Target, a bacterial glutaredoxin: MTVKVYSTKTCPWCVKVKEYLDSLHVAFDEVDVSADREAAMELVKKTKQMGVPVTQIEDRFIVGYDPGSLETCLREAGLL

Starting binder, a nanobody (VHH): QVQLQESGGGLVQPGGSLRLSCIASGRASSIYEMGWFRQVPGKERTFVSGIYFENGLTYYVNSVKGRFTISRDRAKNTVYLQMNSLKPEDTAVYYCAAMSPDREGAYWGQGTQVTVSS

In silico complex, binder last:
């Protein structure tokens, strides 16, 4: 899968990212970083910060709820 | 809004130990993760350790595994960093960070200096 959303169970902004991707009919995998040490460490390595949501589109990591960046990265990846 | 206050830094000899504390106050009930970063003058702040509040999952940068332990006191919105077997390379300003859904970026403390030197 070329799109992953890094999230926790109670993250409201993660819900908004997922709703945005759903509205665009973009498939994605979810990763619960609070239950996956490797994912938590990978996220910090790639973004240099803590926190969710983070959306991975191929090799790019978009921090936070950012529809503009999400749309741009999705179009560049040919997913829109 | 969340305020963070670190304490516990100081001067210690190589091989020594220190325990850092970070107390979160204000609208701290929604914090879902806290952790520690450190910064050497002239370099970027780098991750040290984090703890997720939901499951208590802890994780560490490789250079501190086995020497540093992050923990929390659920009752006081406080996290600790127990630093054992300290090396001169651990010298830095240590910053507490907290993540809350109230904002997209971290809340940061003011930092506490740790100096490992003979």
């Amino acid at each position: 899968m070329t799109v992953k959303v890094y999230s926790t169970k109670t993250c409201p902004w993660c819900v908004k990212v997922k709703e945005y991707l759903d509205s665009l009919h973009v498939a994605f995998d979810e990763v619960d970083v609070s239950a996956d040490r490797e994912a938590a460490m990978e996220l910090v390595k790639k973004t240099k910060q803590m926190g969710v949501p983070v959306t991975q589109i191929e090799d790019r990591f978009i921090v936070g709820y950012d529809p503009g960046s999400l749309e741009t990265c999705l179009r560049e990846a040919g997913l829109l | 809004q969340v305020q963070l206050q670190e304490s516990g830094g100081g001067l210690v000899q190589p091989g020594g130990s220190l325990r850092l504390s970070c107390i979160a106050s204000g609208r701290a009930s929604s914090i879902y993760e806290m952790g520690w970063f450190r910064q050497v003058p002239g370099k970027e702040r780098t991750f040290v350790s984090g703890i997720y509040f939901e499951n208590g999952l802890t994780y560490y940068v490789n250079s501190v595994k086995g020497r540093f332990t992050i923990s929390r006191d659920r009752a006081k919105n406080t996290v600790y960093l127990q630093m054992n077997s300290l090396k001169p390379e651990d010298t830095a300003v240590y910053y507490c960070a907290a993540m809350s859904p109230d904002r997209e970026g971290a809340y940061w403390g003011q930092g506490t200096q740790v100096t490992v030197s003979s």

The site spans several loops and helices of the target. Its M50–V52 loop meets binder Y32, E33 and M99, while the nanobody's framework residues F37 and F47 also cover target M50. CDR2 lies along target V33–R37 and the helical face bearing A40, M41 and V44. CDR3 reaches target P12, W13 and Y65.

Residues are numbered sequentially along each chain, not by an antibody scheme. All structures and binding outcomes here come from computation, not experiment. Each trial mutates the best binder so far, called the reference.

## Trial 1

E33W with M99F is predicted to bind far worse than the starting design. Both original side chains rest against target M50, and binder M99 also touches target G51. The variant has no reliable pose, but two rigid aromatic rings may be too much to fit around this loop.

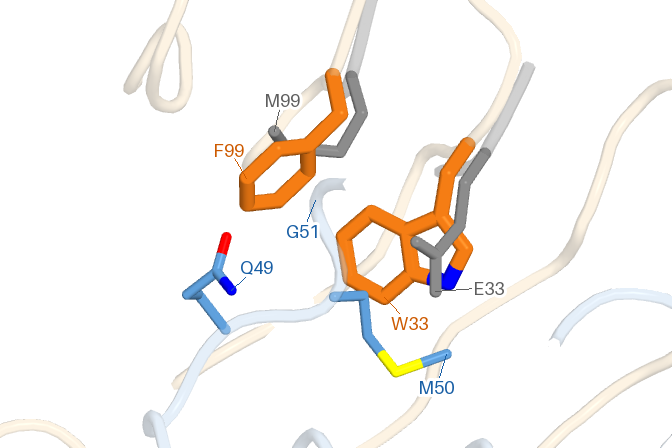
M99F and E33W beside target Q49, M50 and G51, with old side chains gray, new ones orange and target residues blue. The close-ups each come from a single predicted structure, whose polar contacts are dashed; the text goes by what most predictions agree on, which may be fewer bonds.

## Trial 2

Y32R and Y59H together rank far worse. Binder Y32 packs against target V52 and hydrogen-bonds to its backbone, while binder Y59 covers target R37, A40, M41 and V44. No dependable pose emerges. Both replacements are more polar and may suit these largely nonpolar contacts poorly.

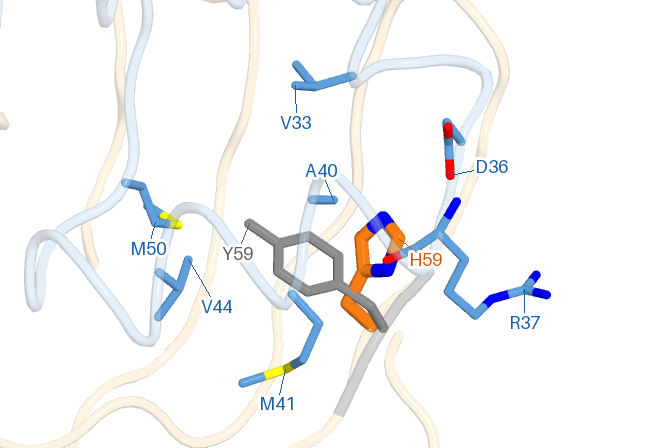
Y59H, with the variant laid onto the earlier pose, near target R37, A40, M41 and V44.

## Trial 3

The pair P101Y and R103E outperforms the reference in silico. Binder P101 touches target P12 and makes a backbone hydrogen bond to target W13. The tyrosine reaches further, packing along target T10, C11 and P12 and hydrogen-bonding to T8 and T10.

Binder position 103 has no consistent contact before or after, so the tyrosine is the likelier cause, though the charge reversal may contribute. Both mutations are carried forward.

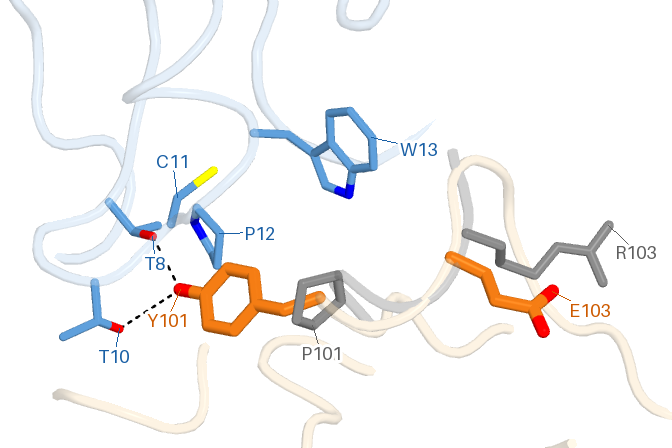
P101Y and R103E with target T8, T10, C11, P12 and W13.

## Trial 4

T58W with A97N ranks about level with the reference. Binder position 58 keeps its backbone hydrogen bond to target R37 and adds packing there, and binder N97 presses more closely on target M50 than alanine does. However, CDR2 loses contacts with target T8, S34 and D36, perhaps cancelling the gains. Neither mutation is kept.

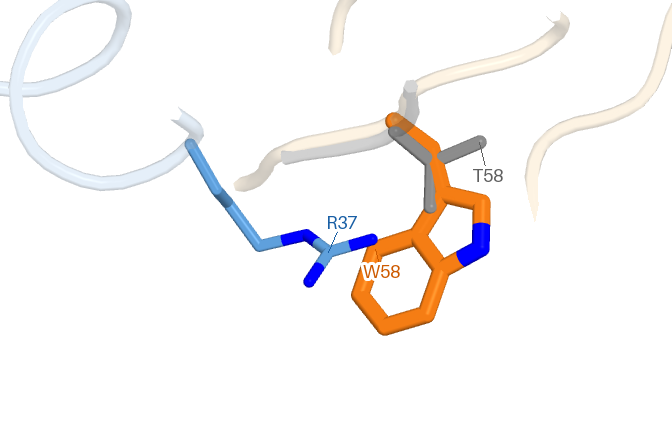
T58W next to target R37.

## Trial 5

With G35P and L57D, the binder underperforms by a wide margin in silico. Binder G35 only grazes target M50, whereas binder L57 lies along target S34, A35, D36 and R37. The variant cannot be placed with confidence. Proline may distort its strand, and aspartate would put a negative charge near target D36.

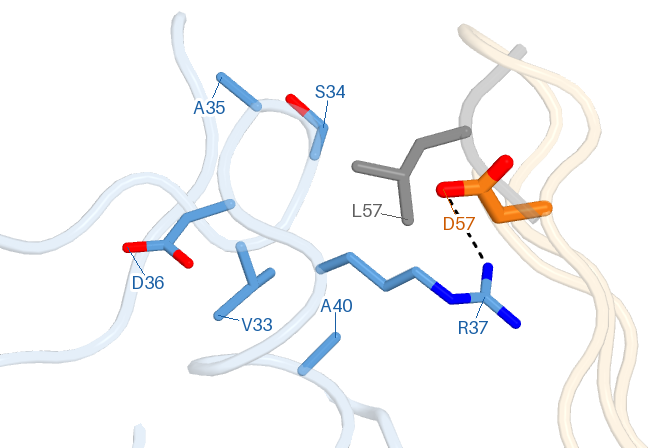
L57D alongside target S34, A35, D36 and R37.

## Trial 6

Y52Q plus E104L is predicted to bind much worse. In the reference, binder Y52 packs against target T8, V33 and S34, and binder E104 hydrogen-bonds to the backbone of target Y65. The mutations remove an aromatic surface and a hydrogen-bonding group at once, and without a trustworthy pose their effects cannot be separated.

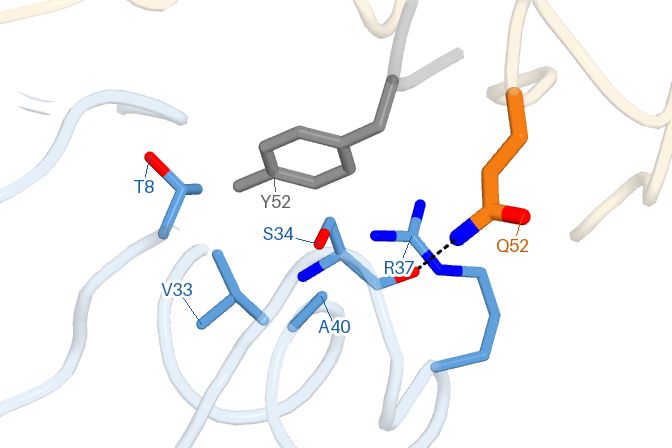
Y52Q near target T8, V33 and S34.

## Trial 7

E33D combined with T58L ranks far below the reference, again with no convincing pose. Binder T58 bonds to target R37 through its backbone, which leucine could also do. Aspartate is the more plausible culprit, since it keeps the charge of binder E33 but offers less hydrocarbon to target M50.

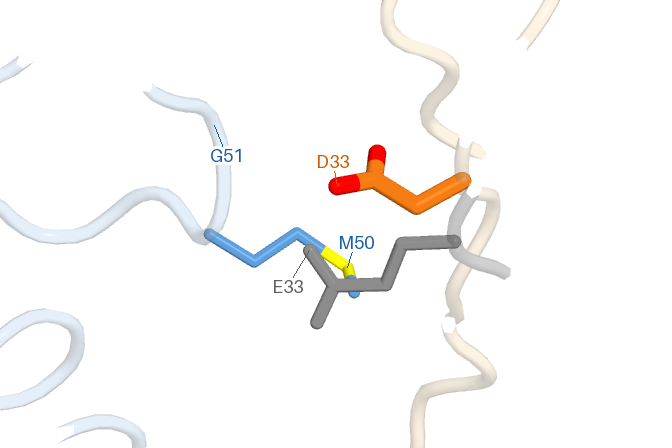
E33D beside target M50 and G51.

## Trial 8

Y59R and A97I underperform heavily in silico. Binder R59 hydrogen-bonds to the backbone of target A40 and still touches A40 and M41, but gives up the tyrosine's packing on target R37 and V44. Binder I97 gains contact with target M50, while CDR2 loses some with target T8, S34 and A35. A flexible cation may be a poor substitute for a flat ring near target R37.

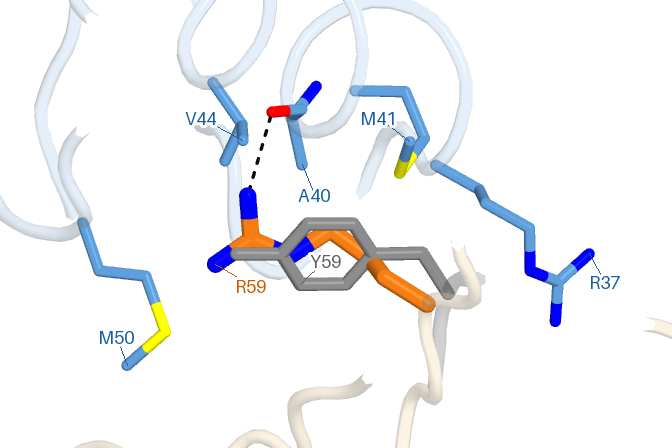
Y59R with target R37, A40, M41 and V44.

## Trial 9

N55F with E104Y leaves predicted binding about unchanged. Binder F55 exchanges hydrogen bonds to target S34 for packing on A35. Binder Y104 drops the bond to target Y65, forms one to Q49 and rests against V63 and G64. The exchanges may roughly balance, and the reference stands.

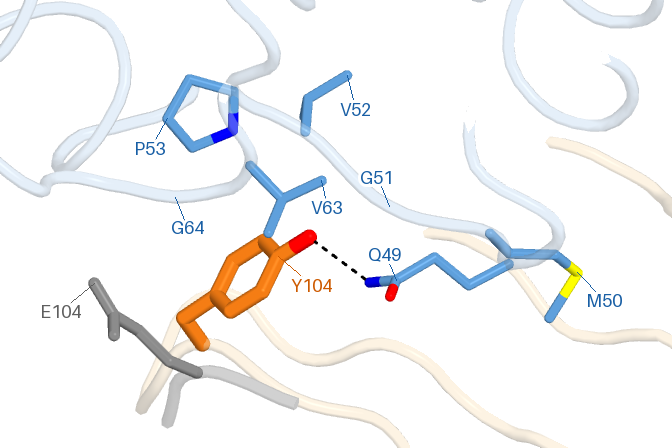
E104Y among target Q49, V63 and G64.

## Trial 10

E33V and E104Q are together predicted to bind better. Binder V33 keeps the contact with target M50 using a compact, nonpolar side chain. Binder Q104 retains the hydrogen bond to the target Y65 backbone and adds packing on W13, G64 and Y65. Binder F37 also gains contact with target V44, and binder Y52 a hydrogen bond to the target M50 backbone.

Each mutation removes a charge from beside nonpolar surface, which probably lowers the cost of shedding water. This variant becomes the reference.

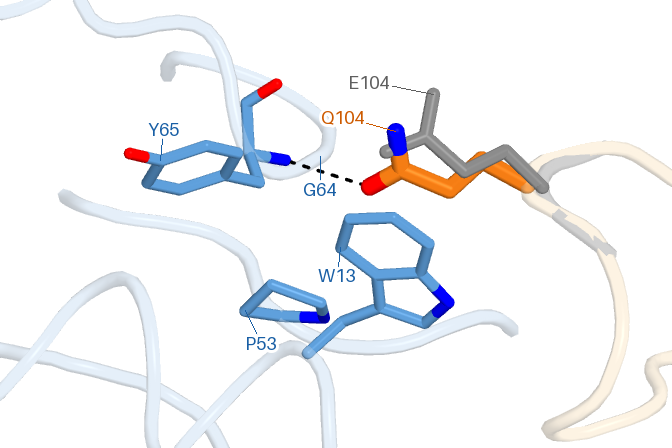
E104Q with target W13, G64 and Y65.

## Trial 11

V33Y with Q104N ranks much worse. Binder Y33 still touches target M50, but the shorter N104 loses all of glutamine's steady contacts with target W13, G64 and Y65. CDR2 gains some contacts and loses others, and binder F37 leaves target M50. Crowding at binder position 33 and lost reach at 104 could both contribute.

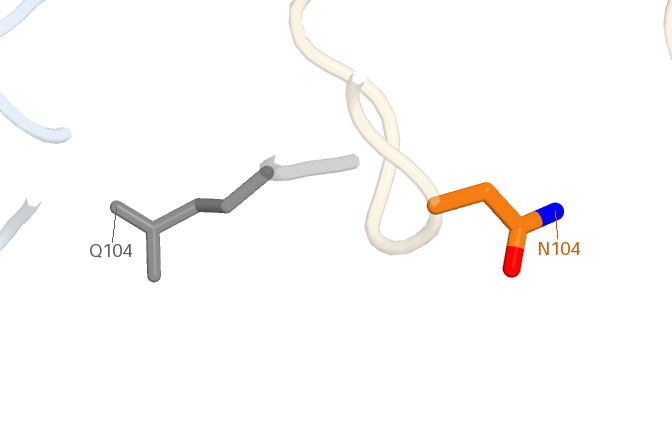
Q104N, with the old binder laid onto the new pose and no target residue near enough to draw.

## Trial 12

Y52F plus Y59H falls far short of the reference in silico. Binder F52 packs on target T8, V33 and S34 but lacks the hydroxyl and loses the bond to the target M50 backbone. Binder H59 bonds to the backbone of target V33 and S34, yet no longer reaches V44, and neither does binder F37. New hydrogen bonds, including those from binder Y60 and N62 to target R37, apparently do not compensate.

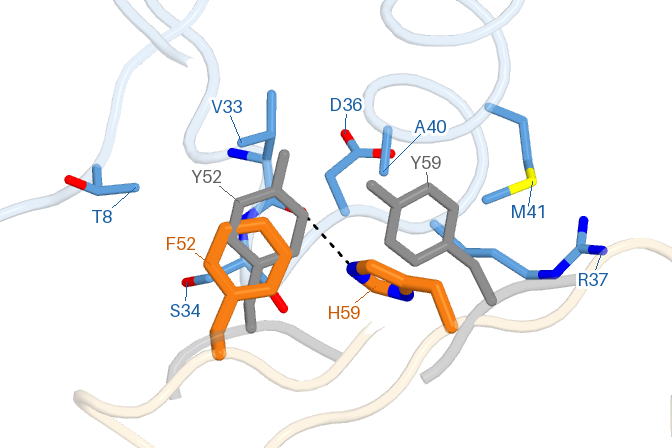
Y59H and Y52F near target V33, S34, R37, A40 and M41.

## Trial 13

M99N with Q104L ranks better than the reference. Binder N99 keeps contact with target G51 but releases M50. Binder L104 packs against target W13 and Y65, giving up G64 and the backbone bond. Binder F37 gains target Q49, while binder Y101 loses a backbone bond to target W13.

The contacts alone do not explain the gain, though leucine is a natural partner for two aromatic rings. Its acceptance here points to Y52Q as the likelier problem in trial 6. Both mutations pass into the reference.

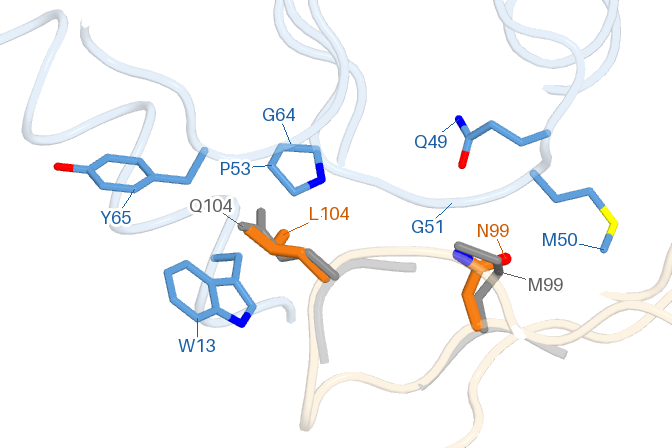
Q104L and M99N with target W13, M50, G51 and Y65.

## Trial 14

L57T and A97D are predicted to bind worse. Binder T57 adds a hydrogen bond to the target S34 backbone, but of leucine's packing along target S34–R37, only R37 remains. Binder D97 brings a charge against target M50. Either the lost coverage or the awkward charge could account for the decline.

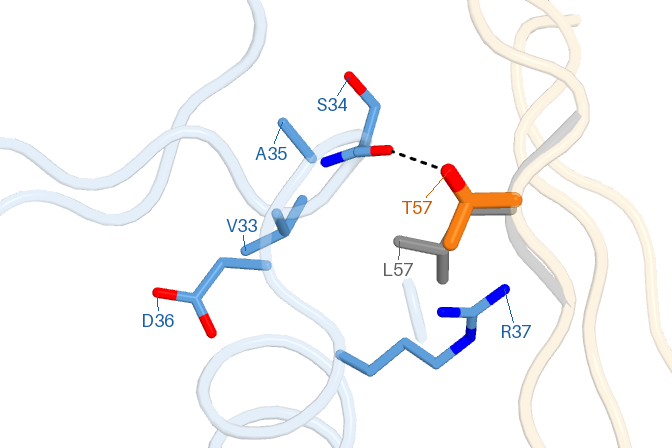
L57T along target S34, A35, D36 and R37.

## Trial 15

Y32L paired with D102H underperforms in silico. Binder L32 touches target T8 and loses both the tyrosine's packing and its hydrogen bond at target V52. Binder H102 makes a backbone bond to target W13, which the aspartate only brushes. CDR2 also loses bonds to target M50 and S34, so the losses seem to outweigh this addition.

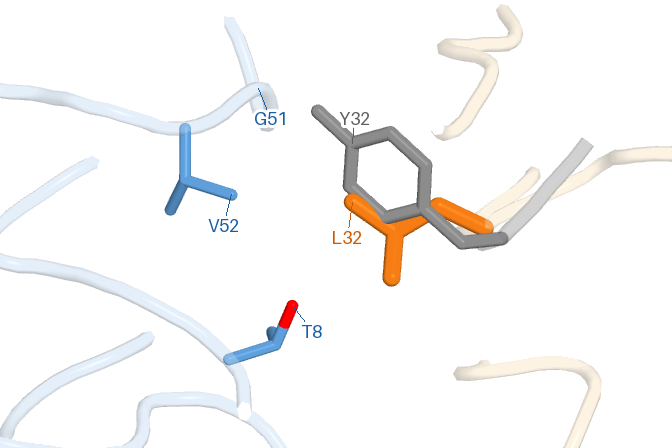
Y32L near target T8, G51 and V52.

## Trial 16

V33L with L57Q ranks far worse. Binder L33 still meets target M50, but binder Q57 keeps only target R37 from leucine's stretch of contacts. Binder F37, N55 and N99 lose contacts with target K48, S34 and G51, respectively. Glutamine seems a poor cover for that stretch, and extra bulk at position 33 may displace its neighbors.

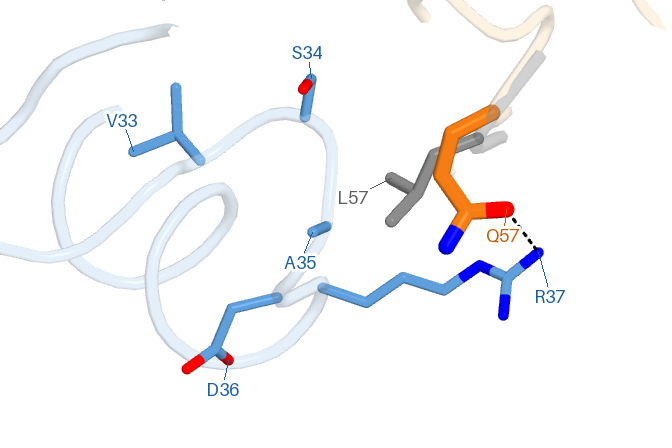
L57Q beside target S34, A35, D36 and R37.

## Trial 17

Y32T and Y52R are predicted to weaken binding greatly. Binder T32 holds no steady contact, leaving the tyrosine's role at target V52 unfilled. Binder R52 reproduces the packing on target V33 and S34 and the bond to M50, although binder L57 slips off target A35 and D36. The loss at position 32 is the more visible defect, but burying an arginine may also be costly.

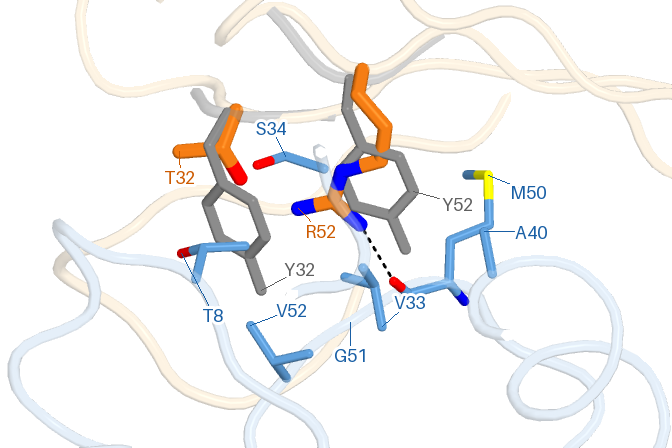
Y52R and Y32T with target V33, S34, M50 and V52.

## Trial 18

Y32R with Y101D underperforms severely in silico. Binder R32 abandons target V52 for a hydrogen bond to T10. Binder D101 touches target P12 and bonds through its backbone to W13, much as the original proline does, but loses the tyrosine's contacts with target T8, T10 and C11. Charged side chains appear unable to replace this pair of rings.

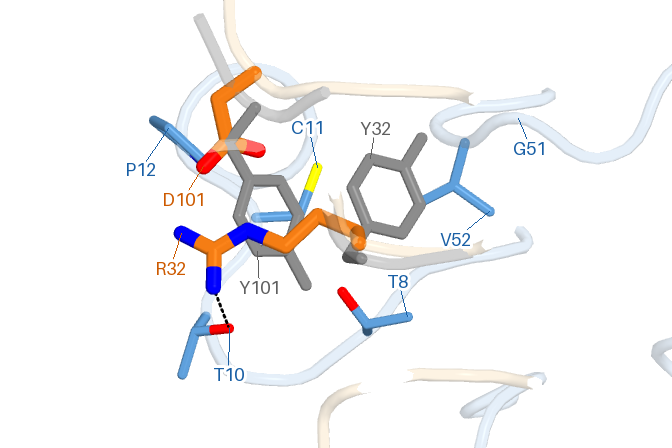
Y101D and Y32R near target T8, T10, C11, P12 and V52.

## Trial 19

G50Q plus L104Y ranks far below the reference. Binder Q50 packs on target M50, which glycine scarcely touches, but binder F47 and Y52 lose their contacts with that methionine. Binder Y104 keeps target W13 and trades Y65 for G64, and binder K65 comes near the like-charged target R37. Since tyrosine at 104 is tolerated in trial 9, crowding by the glutamine is the stronger suspect.

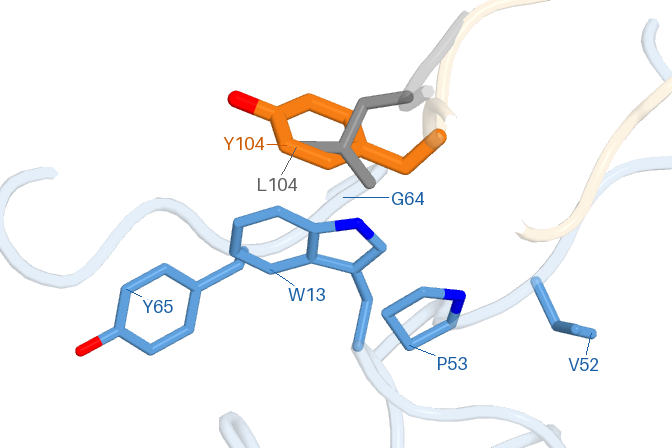
L104Y with target W13, G64 and Y65.

## What the target favors

The best design comes from trial 13 and is predicted to bind far better than the start, with a confidently modelled interface. It carries E33V, M99N, P101Y, R103E and E104L.

Final sequence: QVQLQESGGGLVQPGGSLRLSCIASGRASSIYVMGWFRQVPGKERTFVSGIYFENGLTYYVNSVKGRFTISRDRAKNTVYLQMNSLKPEDTAVYYCAANSYDELGAYWGQGTQVTVSS

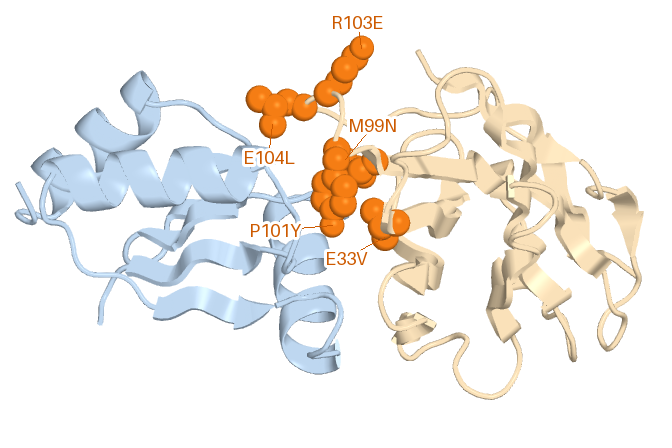
The final complex, with the target pale blue, the binder pale orange and side chains that differ from the start shown as orange spheres.

Because mutations come in pairs, preferences at single positions are inferences. Around target M50, the predictions favor binder F37 and F47, a compact nonpolar V33, and room left by G35, G50 and A97. Binder N99 sits against neighboring target G51, and binder E44 forms a salt bridge with target K48.

Tyrosines, which combine a broad ring with a hydroxyl, carry much of the remaining interface. The predictions favor binder Y32 at target V52, Y52 between target V33 and M50, Y59 on the target's R37–M41 helix, and Y101 along target T8–P12. They also favor leucine at binder position 57, spanning target S34–R37, and an uncharged side chain at 104, such as leucine, that reaches target W13 and Y65.

The changes to avoid, by these predictions, are replacing those tyrosines, making binder position 57 polar, and forcing bulk or charge against target M50. A new hydrogen bond does not appear to repay the loss of broad packing on this surface.